Researcher: The target is a CARD domain-containing protein from Percomorphaceae fish, possibly just one domain of it, and the binder is a nanobody.

Target sequence: ICCQLLRRVLRFIQSISGPVLSSLLDKLLEKKVITAAEREEADTKHNKSERARCVFDTVYNKGEAAWLQMTKFLREEDPFLCKHLGIETE

Starting design: DVQLQASGGGSVQAGGSLRLSCVASQNIDNFYQMGWYRQVPGSQRERVALIRGDETGYAGSVEGRFTISRDNAKNSIYLQMNNLKPEDSAVYYCRAVLDDIYWGQGTQVTVSS

Predicted starting complex, target first:
């Protein structure tokens, strides 16, 4: 993990709200970016930070198409987080 | 549970102005985020303007024409809509993010050319 990626992971975990994270999971499942098993795994986490970490890692490991789906969601639902992560808002 | 009541929609000619209001059923001081979305029949609901603390964010199509604001004393946010265009015609929805995501009833805005 490079320093830039670690910084993004930490900012995502620290800054995303629980409701927006749950909505992200719903959207990723709807778009078949993640599987039902992957959604269930995220839901086993004890707190928001662990859930957020799980979601970020899952999307990152699935590659660029998955990442673009997540960033598309965030631009629409939480552009403030997008700015904080260094992701273009348009 | 949070209830949001949107109002202020109506019909205006292009170039006109409207002000939308959204009143929450509780204090909004600790809300993560509030804002406005709009929907034209047959399309997905789209972001118009969001506010979080002192930060605001606008869709490109409305930037410079619309202004979002909040009044914590009245548990309200507002959308001042200036220089309205026919493409701004839509149902406008208030959204709040706290322990869940809450939506208000829509208010219709119709801009005639």

How does the nanobody sit?

Modeller: All structures and changes in binding here are computed, and none is measured. Numbering runs sequentially along each chain, without an antibody scheme.

In CDR1, binder Tyr32 and Gln33 hydrogen-bond to target Asp78. Tyr32 also lies against target Ser17 and bonds to the backbone of Ser15. Binder Gln33 and the CDR2 residues Leu50, Arg52 and Glu55 gather around target Phe80. From the framework, Tyr37 and Arg47 bond to the target backbone at Glu76 and Arg75, respectively, and Arg47 pairs with target Glu90. In CDR3, Arg95 pairs with target Glu77, while Val97 and Ile101 cover target Pro19.

Researcher: Taking this as the incumbent, what does L50M do? The binder's Leu50 rests against target Pro79 and Phe80.

Modeller: Predicted binding is essentially unchanged, so leucine stays. Methionine meets the same residues, suggesting that either hydrophobic side chain suits these nonpolar rings. Binder Gln33 trades its hydrogen bond to target Asp78 for one to the Glu77 backbone.

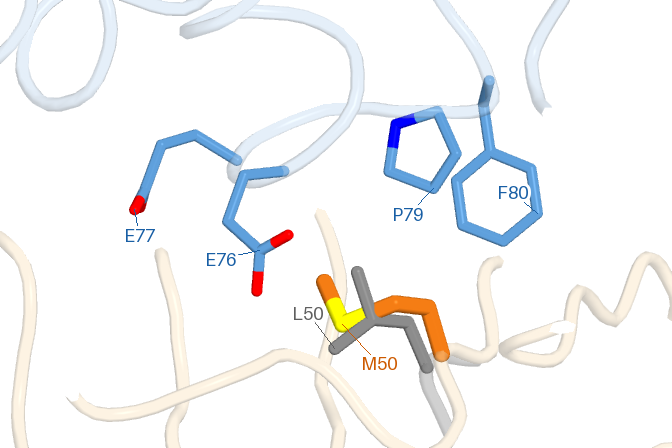
L50M with target Glu76, Glu77, Pro79 and Phe80, showing the old side chain in gray, the new one in orange and target residues in blue. In every panel, a dashed line is a polar contact in that particular model; the discussion ignores those that don't recur across predictions.

Researcher: What about V97A, where the CDR3 valine leans on target Pro19?

Modeller: It is strongly disfavored by the calculation. The design has no reliable pose, so its contacts are unknown. Alanine is probably too small to cover the proline ring.

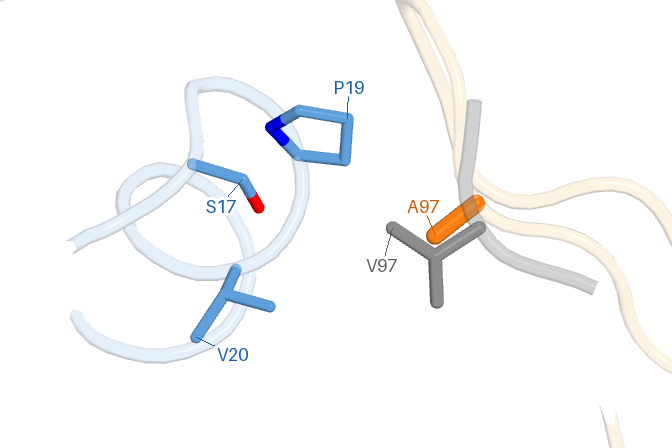
V97A with target Ser17, Pro19 and Val20.

Researcher: In CDR2, Gly57 only grazes target Phe80. How does G57D fare?

Modeller: The modelled interface improves, and this design becomes the incumbent. Aspartate lies against both target Pro79 and Phe80, plausibly filling space that glycine leaves empty.

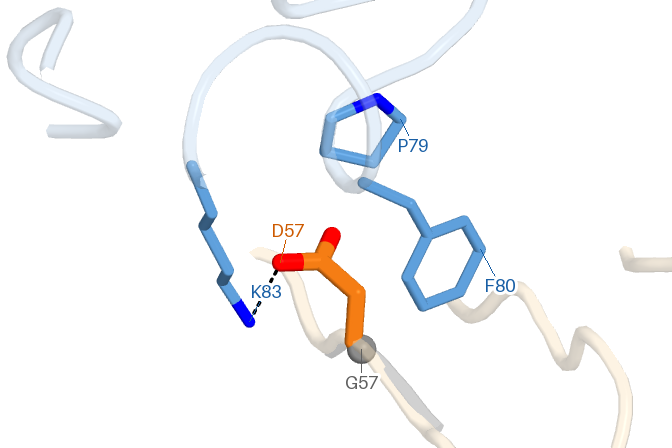
G57D with target Pro79, Phe80 and Lys83.

Researcher: And D57Y, replacing that aspartate on target Pro79 and Phe80?

Modeller: Predicted affinity is much lower, and aspartate stays. Tyrosine keeps both contacts, reaches target Thr89 and hydrogen-bonds to its backbone. The added contacts don't explain the decline, though the ring may be too bulky to fit comfortably.

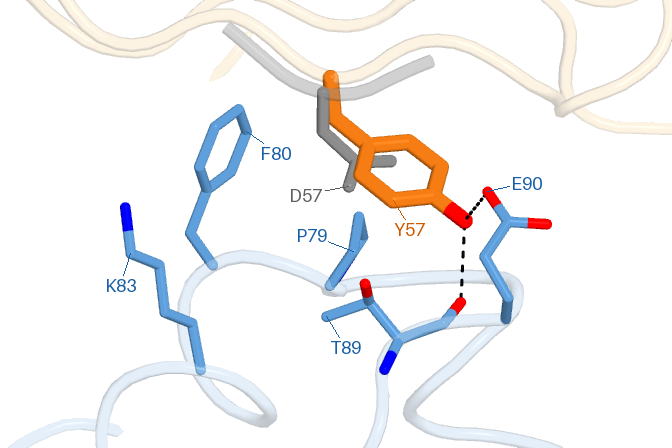
D57Y with target Pro79, Phe80, Lys83, Thr89 and Glu90.

Researcher: Asp99 in CDR3 just brushes target Pro19. What happens with D99G?

Modeller: Predicted binding is reduced. Glycine is just as marginally in touch with Pro19, so the contacts offer no explanation. It might make the loop too flexible.

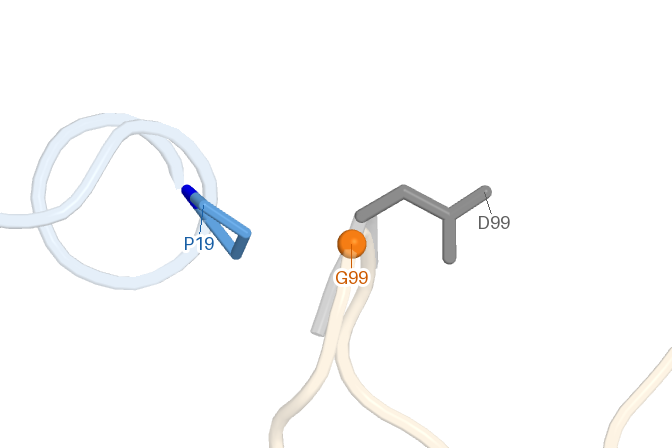
D99G with target Pro19.

Researcher: What does D57N do to the aspartate lying against target Pro79 and Phe80?

Modeller: This design is favored by the calculation and takes over as incumbent. Asparagine keeps both contacts, and binder Glu55 gains a salt bridge to target Lys83. A neutral side chain of similar size may sit more easily beside nonpolar rings on an acidic stretch of the target.

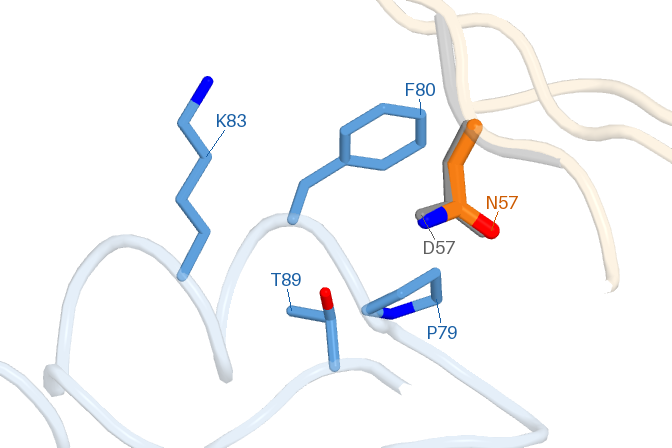
D57N with target Pro79, Phe80, Lys83 and Thr89.

Researcher: How about D100S? That CDR3 aspartate hardly meets target Pro19.

Modeller: Predicted affinity holds about level, and the incumbent stands. Serine is equally peripheral, so the charge here seems to matter little.

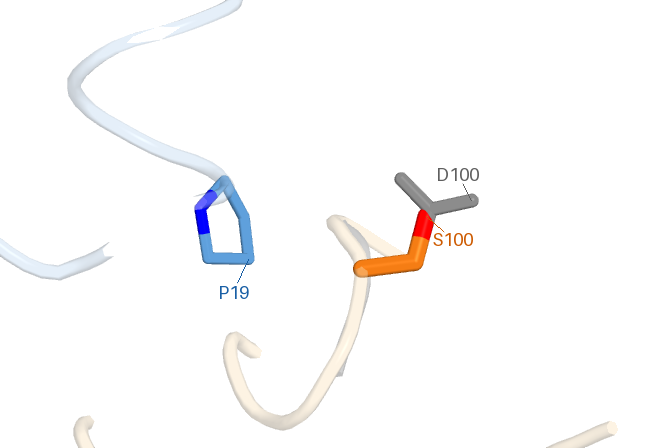
D100S with target Pro19.

Researcher: Binder Arg95 makes a salt bridge with target Glu77 and a hydrogen bond to its backbone. What comes of R95P?

Modeller: The modelled interface deteriorates sharply. Proline makes no lasting target contact. Binder Gln33 and Tyr37 pick up hydrogen bonds to Glu77, but Gln33 lets go of target Asp78 and Phe80, and the bridge from binder Glu55 to target Lys83 disappears. Losing the charge pair probably hurts, and proline may also distort the base of CDR3.

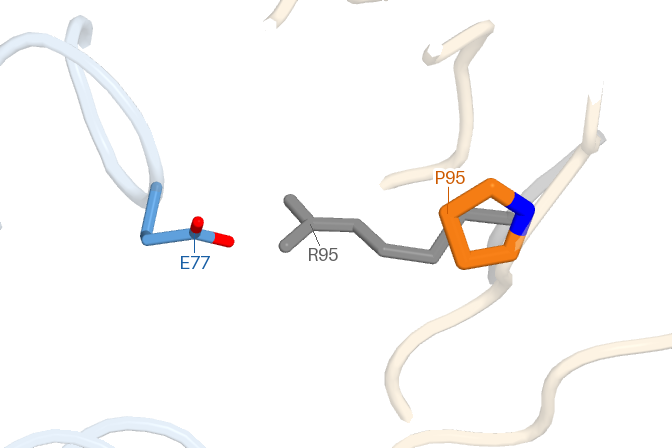
R95P with target Glu77.

Researcher: And R52Y, where the CDR2 arginine lies against target Phe80?

Modeller: Predicted affinity is lower. Tyrosine still touches Phe80, while binder Glu55 loses its bridge to target Lys83. Pairing two aromatic rings can look attractive, but arginine's flexible chain and flat charged tip may fit this spot better.

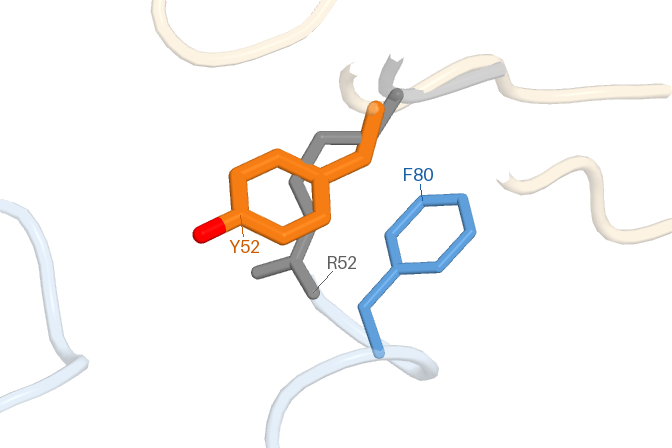
R52Y with target Phe80.

Researcher: What of D99N, at the binder aspartate that skims target Pro19?

Modeller: Predicted binding is about the same, so aspartate remains. Asparagine also only skims Pro19. Taken with the glycine result, this suggests that having a side chain here matters more than its charge.

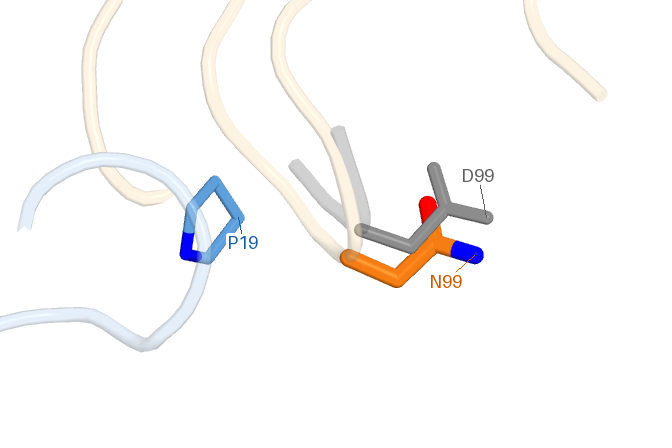
D99N with target Pro19.

Researcher: Next door, Asp100 has only a glancing contact with target Pro19. What does D100G give?

Modeller: The calculation shows no real preference, and the incumbent is kept. Glycine stays at the fringe of Pro19, and binder Arg47 loses its contact with target Pro79 at no evident cost. Unlike its neighbor, position 100 appears to manage without a side chain.

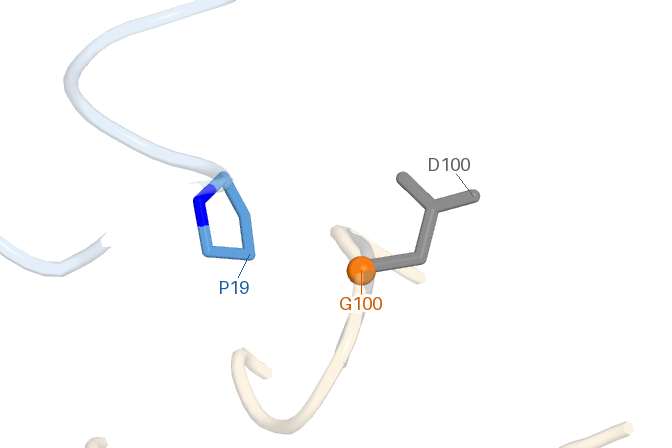
D100G with target Pro19.

Researcher: In CDR1, Gln33 hydrogen-bonds to target Asp78 and touches Phe80. How does Q33Y compare?

Modeller: It is disfavored by the calculation. Tyrosine lies against Asp78 and Phe80 and bonds to the target's Glu77 backbone. However, the glutamine's bond to Asp78 is gone, and binder Tyr32 loses both its bond and its packing there. The larger ring seems to crowd its neighbor away.

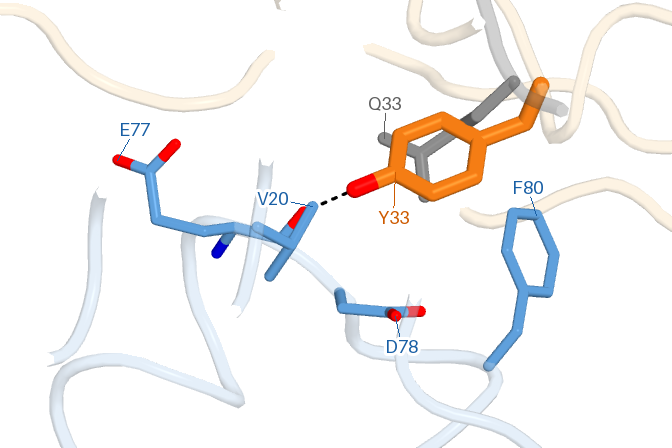
Q33Y with target Val20, Glu77, Asp78 and Phe80.

Researcher: The incumbent's Asn57 sits against target Pro79 and Phe80. What about N57E?

Modeller: Predicted binding is greatly reduced, and no dependable pose emerges from which to read contacts. Glutamate restores the negative charge and adds length. Since aspartate is accommodated and tyrosine fares poorly, size is probably a large part of the trouble.

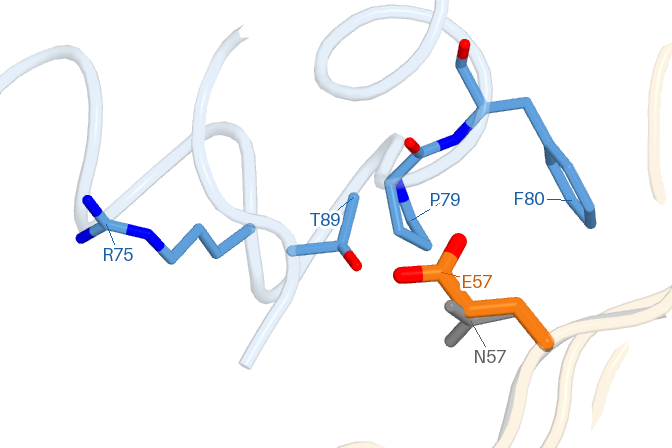
N57E laid onto the earlier design's pose, with target Arg75, Pro79, Phe80 and Thr89.

Researcher: What does V97I do where the binder's valine meets target Pro19?

Modeller: Predicted affinity is higher, making this the new incumbent. Isoleucine rests on the same proline with no new partner. Its extra carbon likely covers the ring more fully, which fits the trend from alanine through valine.

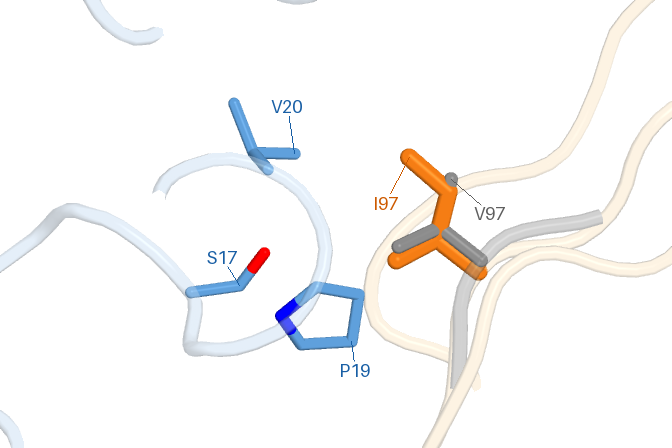
V97I with target Ser17, Pro19 and Val20.

Researcher: Binder Glu55 touches target Phe80 and pairs with Lys83. How does the charge reversal E55R fare?

Modeller: Predicted binding hardly moves, and glutamate is retained. Arginine keeps the Phe80 contact without the salt bridge. That bridge therefore seems to be worth little, and I would not rely on it to explain the results for D57N or R52Y.

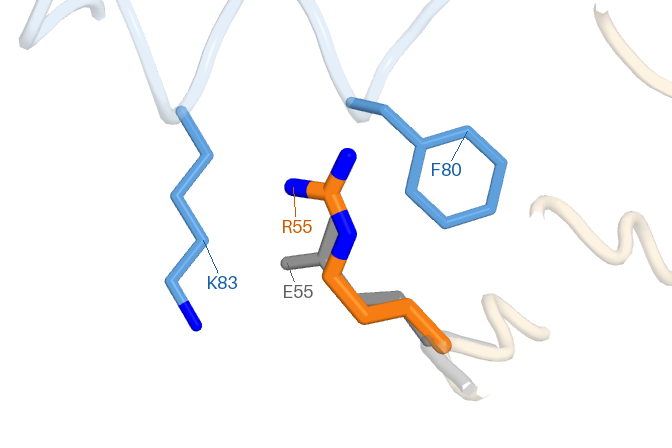
E55R with target Phe80 and Lys83.

Researcher: With Ile97 in place, what does R95P do? The arginine still holds target Glu77 by side chain and backbone.

Modeller: Once again, predicted affinity is far lower. Proline has no stable target partner, and binder Gln33 loses its bond to target Asp78. The improvement at position 97 apparently cannot make up for this substitution.

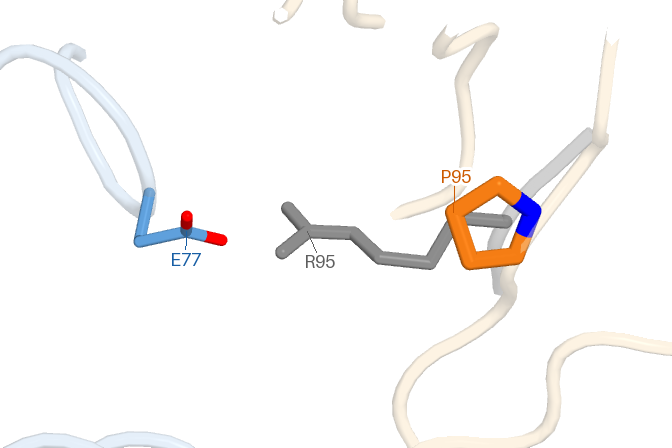
R95P with target Glu77, in the Ile97 background.

Researcher: And D100S in this incumbent, where the aspartate scarcely reaches target Pro19?

Modeller: The modelled interface is neither better nor worse, so aspartate stays. Serine scarcely reaches Pro19 either, consistent with a tolerant position at the rim.

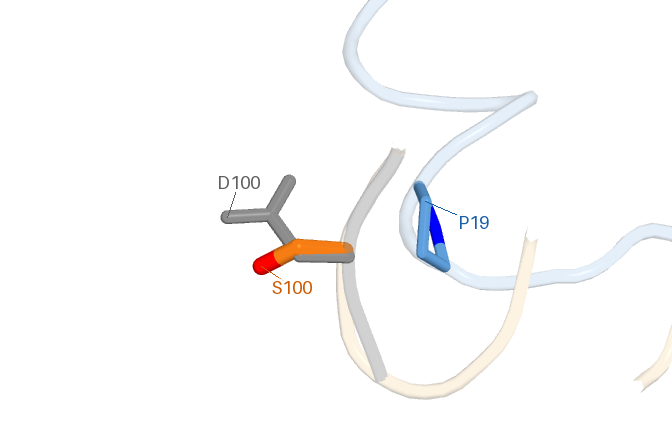
D100S with target Pro19, in the Ile97 background.

Researcher: What if R95H replaces the arginine paired with target Glu77?

Modeller: The modelled interface deteriorates, though less than with proline. Histidine keeps no consistent target contact. Binder Tyr37 bonds to Glu77, and binder Gln33 switches from target Asp78 to the Glu77 backbone. Shorter and mostly neutral, histidine probably lacks the reach and charge needed, which suggests that proline's penalty is not solely about the backbone.

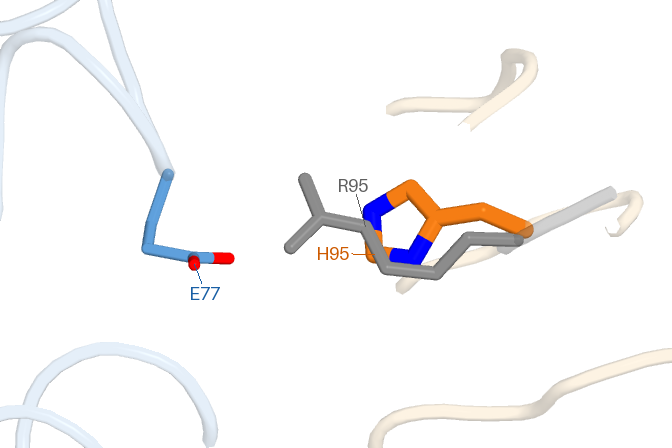
R95H with target Glu77.

Researcher: How does D99N fare alongside Ile97? The aspartate remains at the very edge of target Pro19.

Modeller: Predicted binding is effectively unchanged, and the incumbent stays. Asparagine makes the same faint contact, again implying that the charge is dispensable.

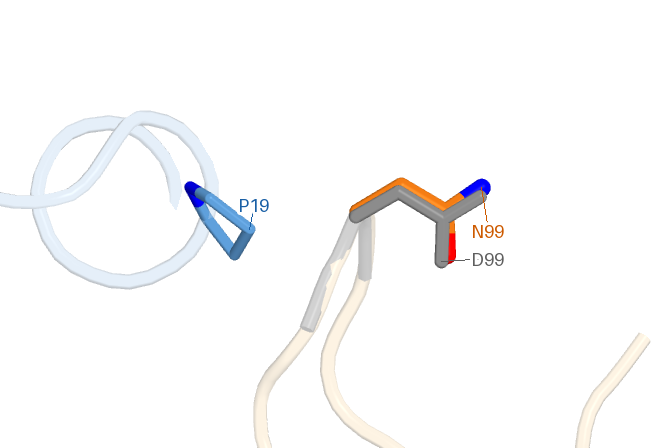
D99N with target Pro19, in the Ile97 background.

Researcher: Which design comes out best overall?

Modeller: The one carrying G57N, reached by way of aspartate, together with V97I. Its predicted binding is much improved over the start, although confidence in the modelled interface is only moderate.

Final design: DVQLQASGGGSVQAGGSLRLSCVASQNIDNFYQMGWYRQVPGSQRERVALIRGDETNYAGSVEGRFTISRDNAKNSIYLQMNNLKPEDSAVYYCRAILDDIYWGQGTQVTVSS

It keeps the starting contacts and adds Asn57 against target Pro79 and Phe80. Binder Glu55 now pairs with target Lys83, binder Arg47 gains a salt bridge to target Glu76, and the backbone of binder Gly60 bonds to target Glu90.

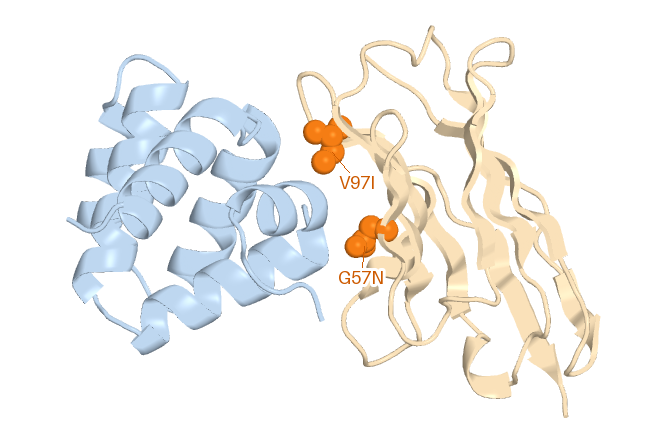
The whole final complex, with the target in pale blue, the binder in pale orange and the side chains that differ from the start as orange spheres.

Researcher: So what does this target want from a binder?

Modeller: The predictions favor nonpolar cover for two patches and polar partners for the acidic residues between them. Over target Pro19, they favor a branched hydrophobic side chain at binder position 97, with isoleucine ahead of valine. Against target Pro79 and Phe80, they favor a short, neutral side chain at 57, asparagine being the best tried, with leucine or methionine at 50 and arginine at 52.

For target Glu77, they favor the long, positive Arg95, and for target Asp78, hydrogen bonds from Tyr32 and Gln33. Binder Tyr32, Tyr37, Arg47 and Ile101 all make contacts, but their importance is untested. Position 55 accepts either charge, position 100 accepts serine or glycine, and position 99 accepts asparagine.

The predictions argue against alanine at 97, proline or histidine at 95, glycine at 99, glutamate at 57, and tyrosine at 33, 52 or 57. Around Phe80 especially, they appear to favor a side chain that fits the space over one that simply touches more of the target.